Scientist: The target is an immunity protein 63 domain-containing protein from Bacillota: MNRHIIYKEIESIAKNHNIRFDEQYLRCGRGLDCGELCVDYSVLEGYILFSYDRASRTYYYSSKDKEEFLYIVFERLCIHNGFEYELKNRKSLNIFSYELNDDTRKVAFEYSLKQLREISVGWMERTFSEYERLLNIRRTNKNVYFDKQEMIFKSK

The starting design is a 66-residue minibinder: GRRRRNDEDAFYIRAYLRHLLRELERAENSDDNDDDSREYRKYLLRLAQEYFEEFEEMMARDDDDQ

The two are predicted to dock like this:
């Protein structure tokens, strides 16, 4: 069963790089249809990443290129881990950082990029610009950029 | 493949909202009712409302592109 092969490879990569892996964020085959991402494979479409919320398909991506598929999967896993980290560590990150920062997701994106870098420097490098864009959209434009040496977002 | 900008941006909002709602549920079930706990729950709710508003604005822009 080809979906089980790619799913086990994802588990192995996550384990080898100490990336938290949780079935509520990624399942093998169709799951509970409550927004979780699901992995499948077909000869016609290749590697598939999708989600349903009840009867509605909320996400679909497919690729015959395994490296591209793995990049998308791990970017999604790492950002979920980043959001969980940020929320669980709220008190130590300065309660009401909302008043001190334009977008609270900054810490989550930093965490995600550190995890991606552990797997592949190239995956981190192709991702940080999108997070720069997302952080610059919300609230006030602060000319946010990513410092790759410190692995944090700064304002100019 | 081609991807729509709003679909990718919507993913990040949906993912963050899912985590916010899960955290709010955890905070409500904790039985803590001191001032800090109440303020934390208010903060989470305000934050979720702001991301819902951004999501609605994004979907309105997507409809305009038809």
């Amino acid at each position: 069963m080809n979906r089980h092969i790619i799913y086990k490879e994802i588990e192995s990569i996550a384990k080898n790089h100490n990336i938290r892996f949780d079935e509520q964020y990624l399942r093998c085959g169709r799951g509970l249809d409550c927004g979780e991402l699901c992995v499948d494979y077909s000869v016609l479409e290749g590697y598939i990443l999708f989600s349903y919320d009840r009867a509605s398909r909320t996400y679909y991506y497919s690729s015959k290129d395994k490296e591209e598929f793995l990049y998308i999967v791990f970017e999604r896993l790492c950002i979920h881990n980043g959001f969980e980290y940020e929320l669980k560590n709220r008190k130590s990150l300065n309660i009401f950082s909302y008043e001190l920062n334009d977008d609270t997701r900054k810490v989550a994106f930093e965490y995600s990029l550190k995890q991606l870098r552990e797997i592949s420097v190239g995956w981190m490098e192709r991702t940080f610009s999108e997070y720069e864009r997302l952080l610059n959209i919300r609230r006030t434009n602060k000319n946010v950029y990513f410092d790759k040496q410190e692995m944090i977002f700064k304002s100019k | 493949g081609r991807r729509r900008r709003n679909d990718e941006d919507a993913f990040y909002i949906r993912a963050y909202l899912r985590h916010l709602l899960r955290e709010l549920e955890r905070a409500e079930n904790s039985d803590d009712n001191d001032d800090d706990s109440r303020e934390y729950r208010k903060y989470l709710l305000r934050l979720a409302q702001e991301y819902f508003e951004e999501f609605e604005e994004m979907m309105a822009r997507d409809d305009d592109d038809q």

What does the site look like?

Colleague: The structures and the effects of all mutations are inferred from predictions, not measured. The binder's first helix lies across a hydrophobic patch formed by target Ile79, Phe83 and Leu87, with charged residues around it. Its second helix faces target Arg90, Arg105 and Arg138.

Scientist: True or false: the binder mutant F11Y+A15G+L20M is predicted to bind less tightly than the starting design.

Colleague: False; predicted binding is roughly equal. Binder Tyr11 gains a hydrogen bond to target Tyr25 but loses the contact with target Leu37. Binder Gly15 only grazes target Phe83, where alanine rested, and binder Met20 meets target Leu87 as leucine did. Gains and losses may cancel, and the starting design stays.

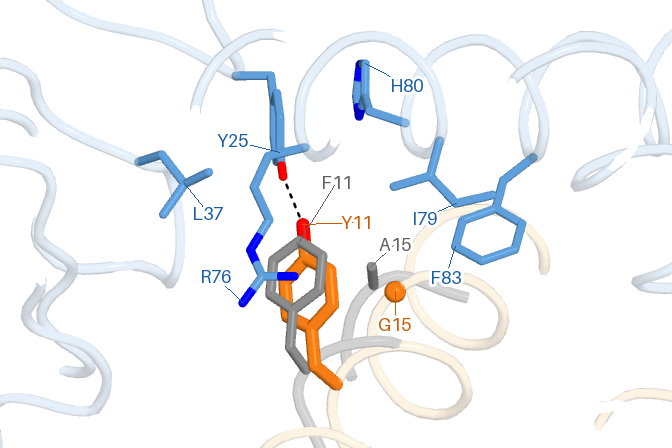
F11Y and A15G near target Tyr25, Arg76 and Phe83, with old side chains gray, new ones orange and target residues blue. Only one of the repeated predictions is pictured each time, with dashes for its possible hydrogen bonds; a bond that most other predictions lack is treated as absent in the text.

Scientist: Tell me what F11W+E23H+L47H does to affinity.

Colleague: It raises predicted affinity, making this the best design so far. Binder Trp11 keeps phenylalanine's contacts with target Leu37 and Arg76, and its larger ring also reaches Tyr59, Ile79 and His80. Where glutamate met only target Leu87, binder His23 also touches target Lys88 and hydrogen-bonds to Glu84. Binder His47 bonds to target Arg90 and Thr104, whereas leucine hardly reached the surface. Any of the three could contribute.

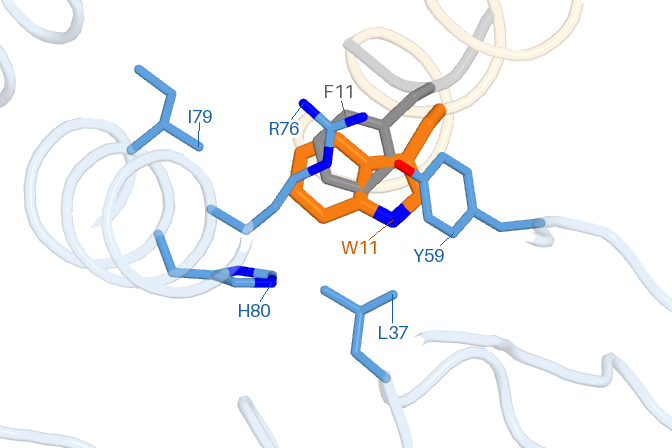
F11W among target Leu37, Tyr59, Arg76, Ile79 and His80.

Scientist: Is the reversal H47L expected to increase affinity?

Colleague: No; a decrease is expected. Leucine cannot make histidine's hydrogen bonds to target Arg90 and Thr104, and only brushes the threonine. This suggests that a polar partner for Arg90 is useful in this design, which keeps His47.

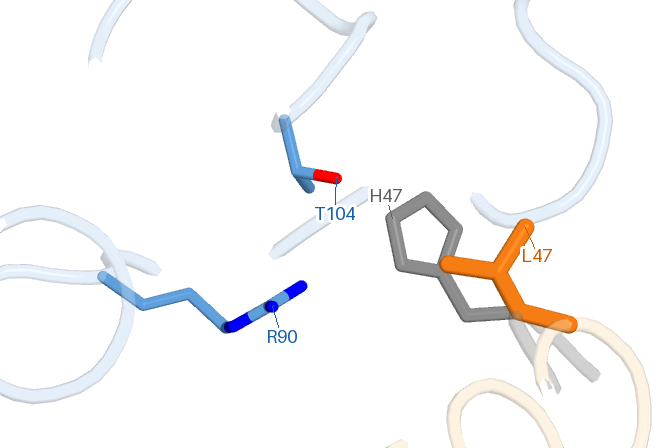
H47L beside target Arg90 and Thr104.

Scientist: True or false: R3V+D9F+R22M is predicted to bind less tightly than the best design so far.

Colleague: True, predicted binding is weaker, so the mutant is dropped. Binder Phe9 lies against target Leu134 and Ile137, but gives up aspartate's salt bridge to target Arg133. Binder Val3 loses most of arginine's contact with target Tyr61, and position 22 remains marginal. The lost salt bridge may matter, though the mutations aren't separated.

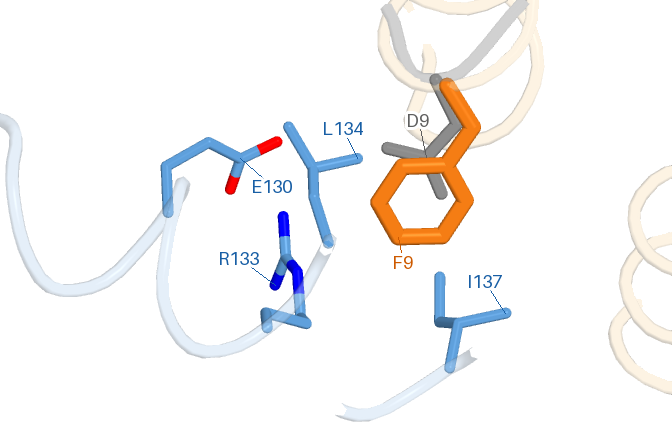
D9F near target Glu130, Arg133, Leu134 and Ile137.

Scientist: What does R18N do to affinity?

Colleague: It leaves predicted affinity about unchanged. Binder Arg18 hydrogen-bonds to the backbone of target Cys34 and Gly35, while the shorter asparagine scarcely reaches that loop. Those bonds apparently add little, but with no gain from the change, arginine stays.

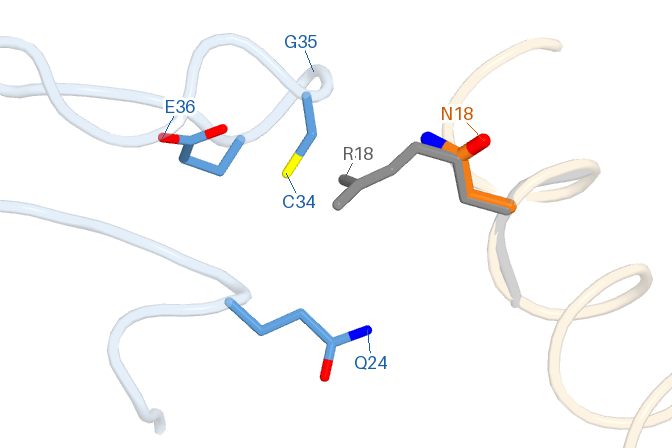
R18N beside target Cys34 and Gly35.

Scientist: Is A15L expected to increase affinity?

Colleague: No; a large decrease is expected. Binder Ala15 rests on target Phe83. Leucine touches target His80 as well, but binder Trp11, His19 and His23 lose packing against target His80, Tyr25 and Glu84, respectively. The extra bulk probably keeps the helix from seating closely, so alanine is retained.

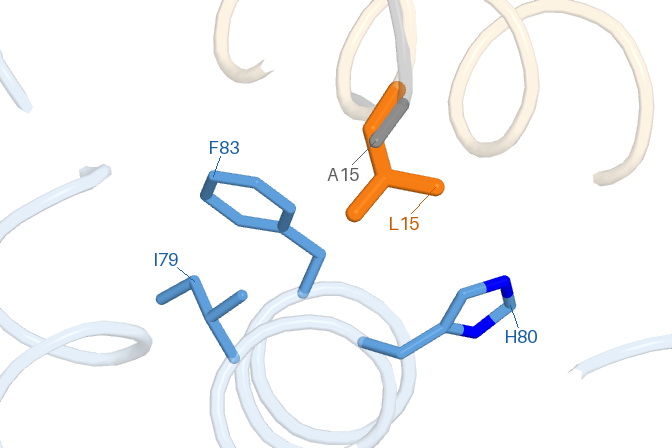
A15L near target Ile79, His80 and Phe83.

Scientist: True or false: R14Q weakens predicted binding.

Colleague: False; modelled binding is about the same. Binder Arg14 lies against target Thr58 and hydrogen-bonds to its backbone, while glutamine makes no lasting contact. That interaction seems dispensable, and the best design so far stands.

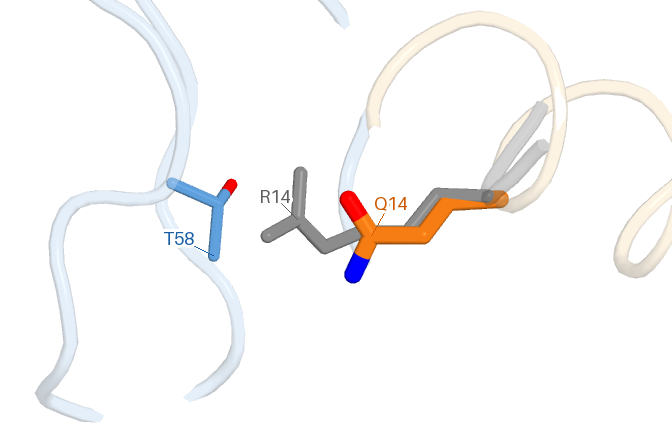
R14Q near target Thr58.

Scientist: Tell me what R14E+R18L+R26F does to affinity.

Colleague: It lowers predicted affinity sharply, and the mutant is set aside. Binder Arg14 contacted target Thr58, binder Arg18 the target's Cys34 loop, and binder Arg26 formed a salt bridge with target Glu84. The mutant cannot be placed reliably, so there are no new contacts to interpret. Positions 14 and 18 each tolerated a different substitution alone. The cause could be these particular replacements, the change at 26, or the combined loss of positive charge.

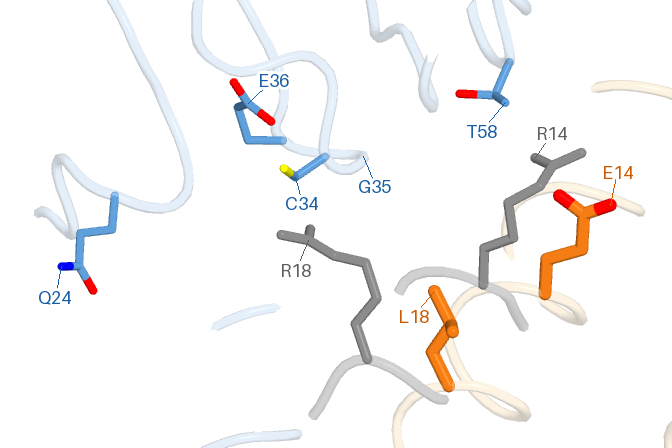
R18L and R14E with target Cys34, Gly35 and Thr58.

Scientist: Is Y43F+E50Q+E54D expected to strengthen binding?

Colleague: No; weaker binding is expected, and none of them is kept. Binder Phe43 touches target Arg90, Phe96 and Thr104, but lacks the hydroxyl that bonded to Arg90. Binder Gln50 loses glutamate's salt bridge to target Arg138, while binder Asp54 preserves its own. The first helix also loses some packing. Poorer pairing with the target's arginines is one plausible cause.

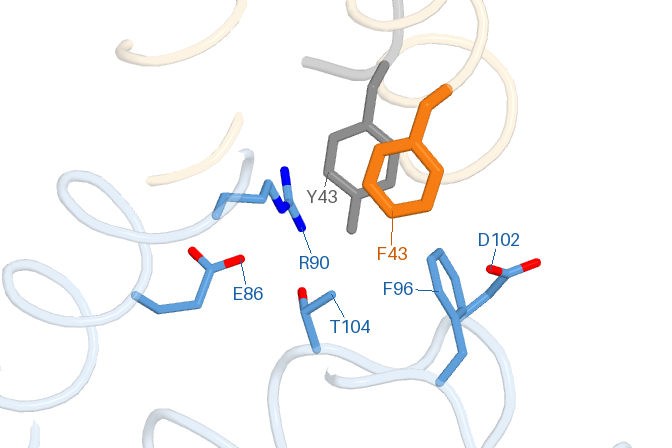
Y43F among target Arg90, Phe96 and Thr104.

Scientist: True or false: Y43D is predicted to bind less tightly than the best design so far.

Colleague: False; it is predicted to bind more tightly, and is carried forward. Binder Asp43 replaces tyrosine's hydrogen bond to target Arg90 with a salt bridge and also contacts target Phe96. Binder Asp36 gains a salt bridge to target Lys91, although binder His47 loses its bond to target Thr104. A negative charge seems to suit this basic patch better than an aromatic ring.

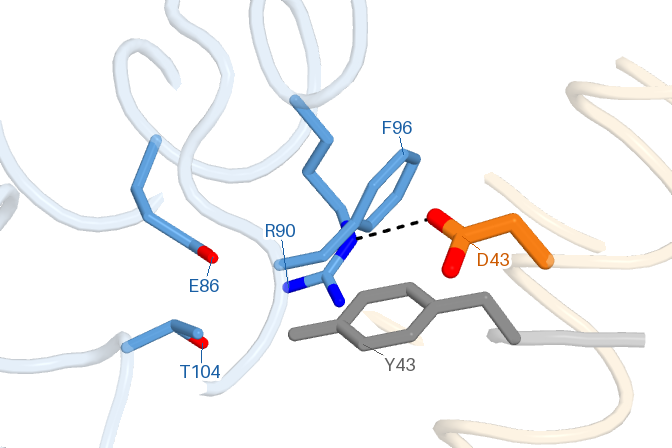
Y43D among target Glu86, Arg90, Phe96 and Thr104.

Scientist: What does R18V do to affinity?

Colleague: It leaves predicted affinity much as it was. In this design binder Arg18 touches target Gly35 and forms a salt bridge with target Asp53. Valine holds no contact, again suggesting that the position contributes little. It isn't adopted.

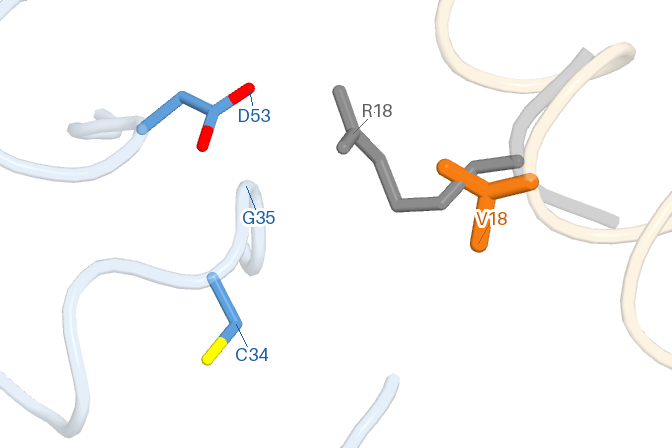
R18V near target Cys34, Gly35 and Asp53.

Scientist: Is R3K expected to increase affinity?

Colleague: No; no real change is expected. Position 3 lies in a binder loop, where neither side chain now has a consistent target partner, and the positive charge is preserved. Arginine remains.

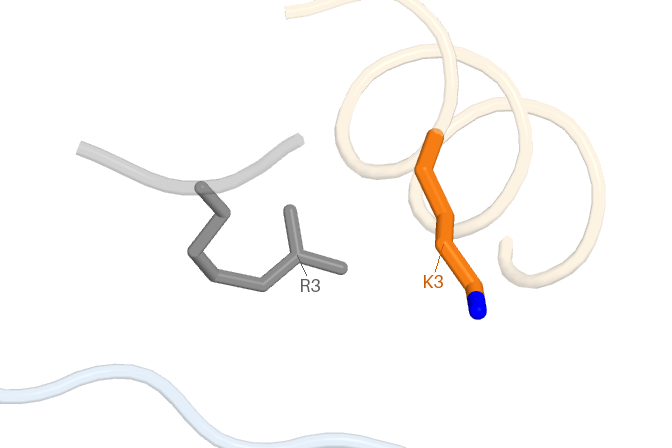
R3K with the old binder laid onto the new pose and no target residue close enough to draw.

Scientist: True or false: H47L, now alongside binder Asp43, weakens predicted binding.

Colleague: False; predicted binding is tighter, and this becomes the best design so far. Leucine gives up histidine's hydrogen bond to target Arg90 but still lies against that side chain, and binder Glu57 gains a salt bridge to target Arg138. The same mutation was unfavorable alongside binder Tyr43. Perhaps, once aspartate pairs with the arginine's charged tip, a nonpolar neighbor serves better than another polar one. Histidine also had less to lose, since its bond to target Thr104 was already gone.

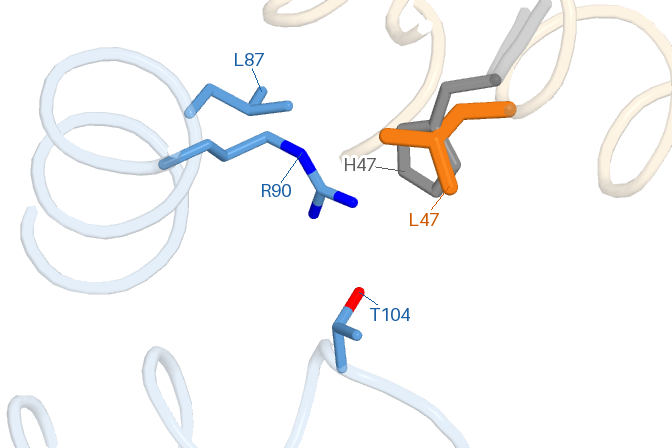
H47L near target Leu87, Arg90 and Thr104.

Scientist: Tell me what N6L does to affinity.

Colleague: Predicted affinity stays about level. At this spot early in the binder's first helix, neither asparagine nor leucine engages the target consistently, so the added hydrophobic surface probably has nothing to cover. Asparagine stays.

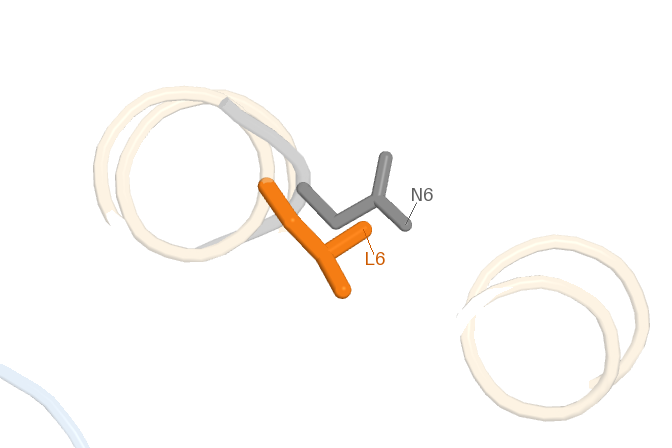
N6L, with no target residue close enough to draw.

Scientist: Is R22K expected to increase affinity?

Colleague: No; it is expected to stay about the same. Binder Lys22 hydrogen-bonds to target Gln24, which arginine only skims. Such a bond may merely replace one with water, and the mutation isn't kept.

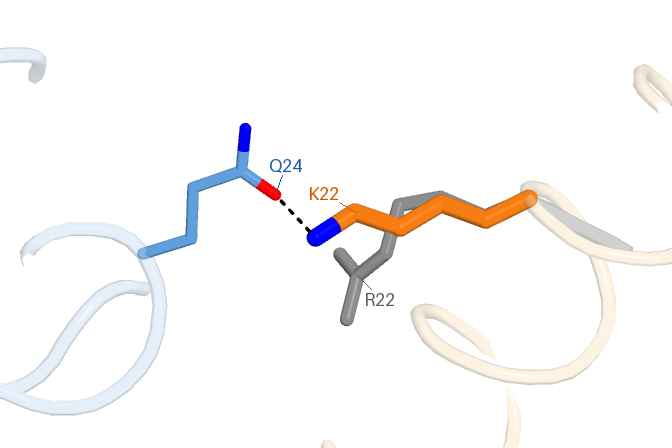
R22K beside target Gln24.

Scientist: True or false: G1S+R5F+A15L is predicted to bind less tightly.

Colleague: True, predicted binding is far weaker, so it is discarded. Binder Gly1 had no stable partner, binder Arg5 lay against target Arg133 despite their like charges, and binder Ala15 sat on target Phe83. The mutant has no dependable bound arrangement. A15L is the likeliest cause, given its large penalty alone, though the other two may contribute.

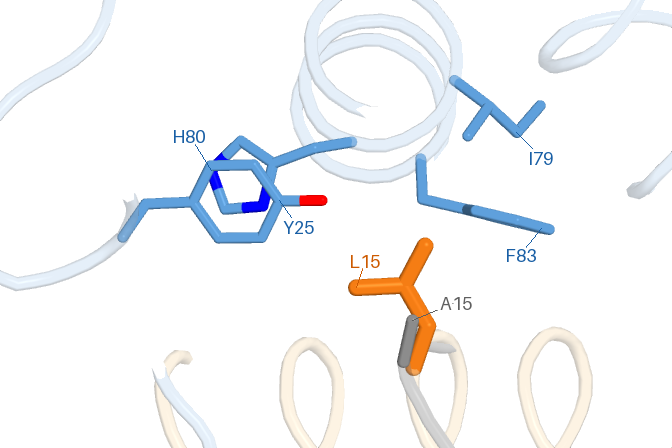
A15L with target Tyr25, Ile79, His80 and Phe83.

Scientist: What does R18F do to affinity?

Colleague: It leaves predicted affinity essentially unchanged. Phenylalanine trades arginine's hydrogen bond to the target Cys34 backbone for glancing contacts with target Gln24 and Tyr25. Like asparagine and valine, it suggests a tolerant position, and arginine is retained.

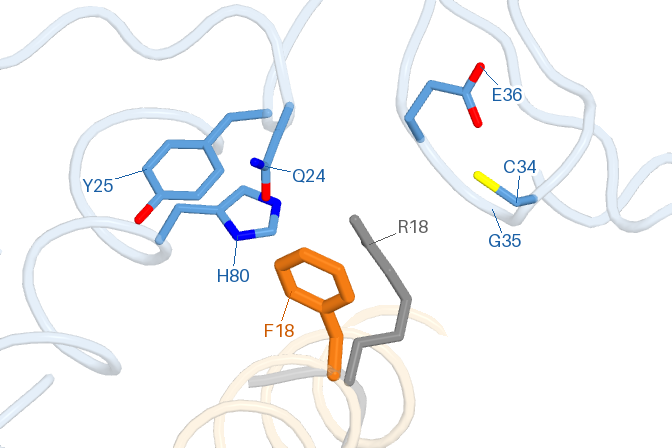
R18F near target Gln24, Tyr25, Cys34 and Gly35.

Scientist: Which design is best overall?

Colleague: The one carrying F11W+E23H+Y43D, with position 47 back at its original leucine. Its interface is modelled with confidence, and it is predicted to bind far better than the start: GRRRRNDEDAWYIRAYLRHLLRHLERAENSDDNDDDSREYRKDLLRLAQEYFEEFEEMMARDDDDQ

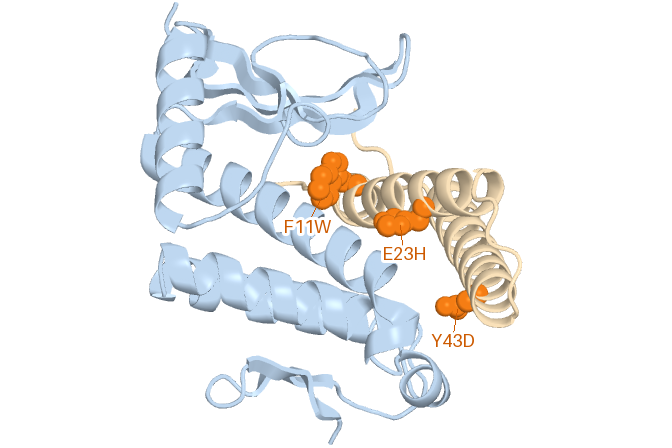
The whole final complex, with the target pale blue, the binder pale orange and the side chains changed by F11W+E23H+Y43D as orange spheres.

Scientist: So what does this target want from a binder?

Colleague: The predictions favor a first helix with large rings surrounding one small residue. Binder Trp11, Tyr12, Tyr16, His19 and Leu20 cover the surface around target Ile79, His80, Phe83 and Leu87, while binder Ala15 fits close against Phe83. Binder His23 and Arg26 offer polar partners to target Glu84, and binder Glu8 and Asp9 pair with target Arg76 and Arg133. The tryptophan and the histidine at 23 arrived together, so their separate worth is unknown.

On the second helix, the predictions favor aspartate at 43 to pair with target Arg90 and, given that aspartate, leucine at 47. Binder Tyr51 hydrogen-bonds to target Asp103 and Arg105, and acidic side chains face target Arg138.

They argue against bulk at binder position 15 and, less directly, against giving up the acids at 9 and 50 or replacing the arginines at 14, 18 and 26 together. The single changes at binder positions 3, 6, 14, 18 and 22 make little predicted difference.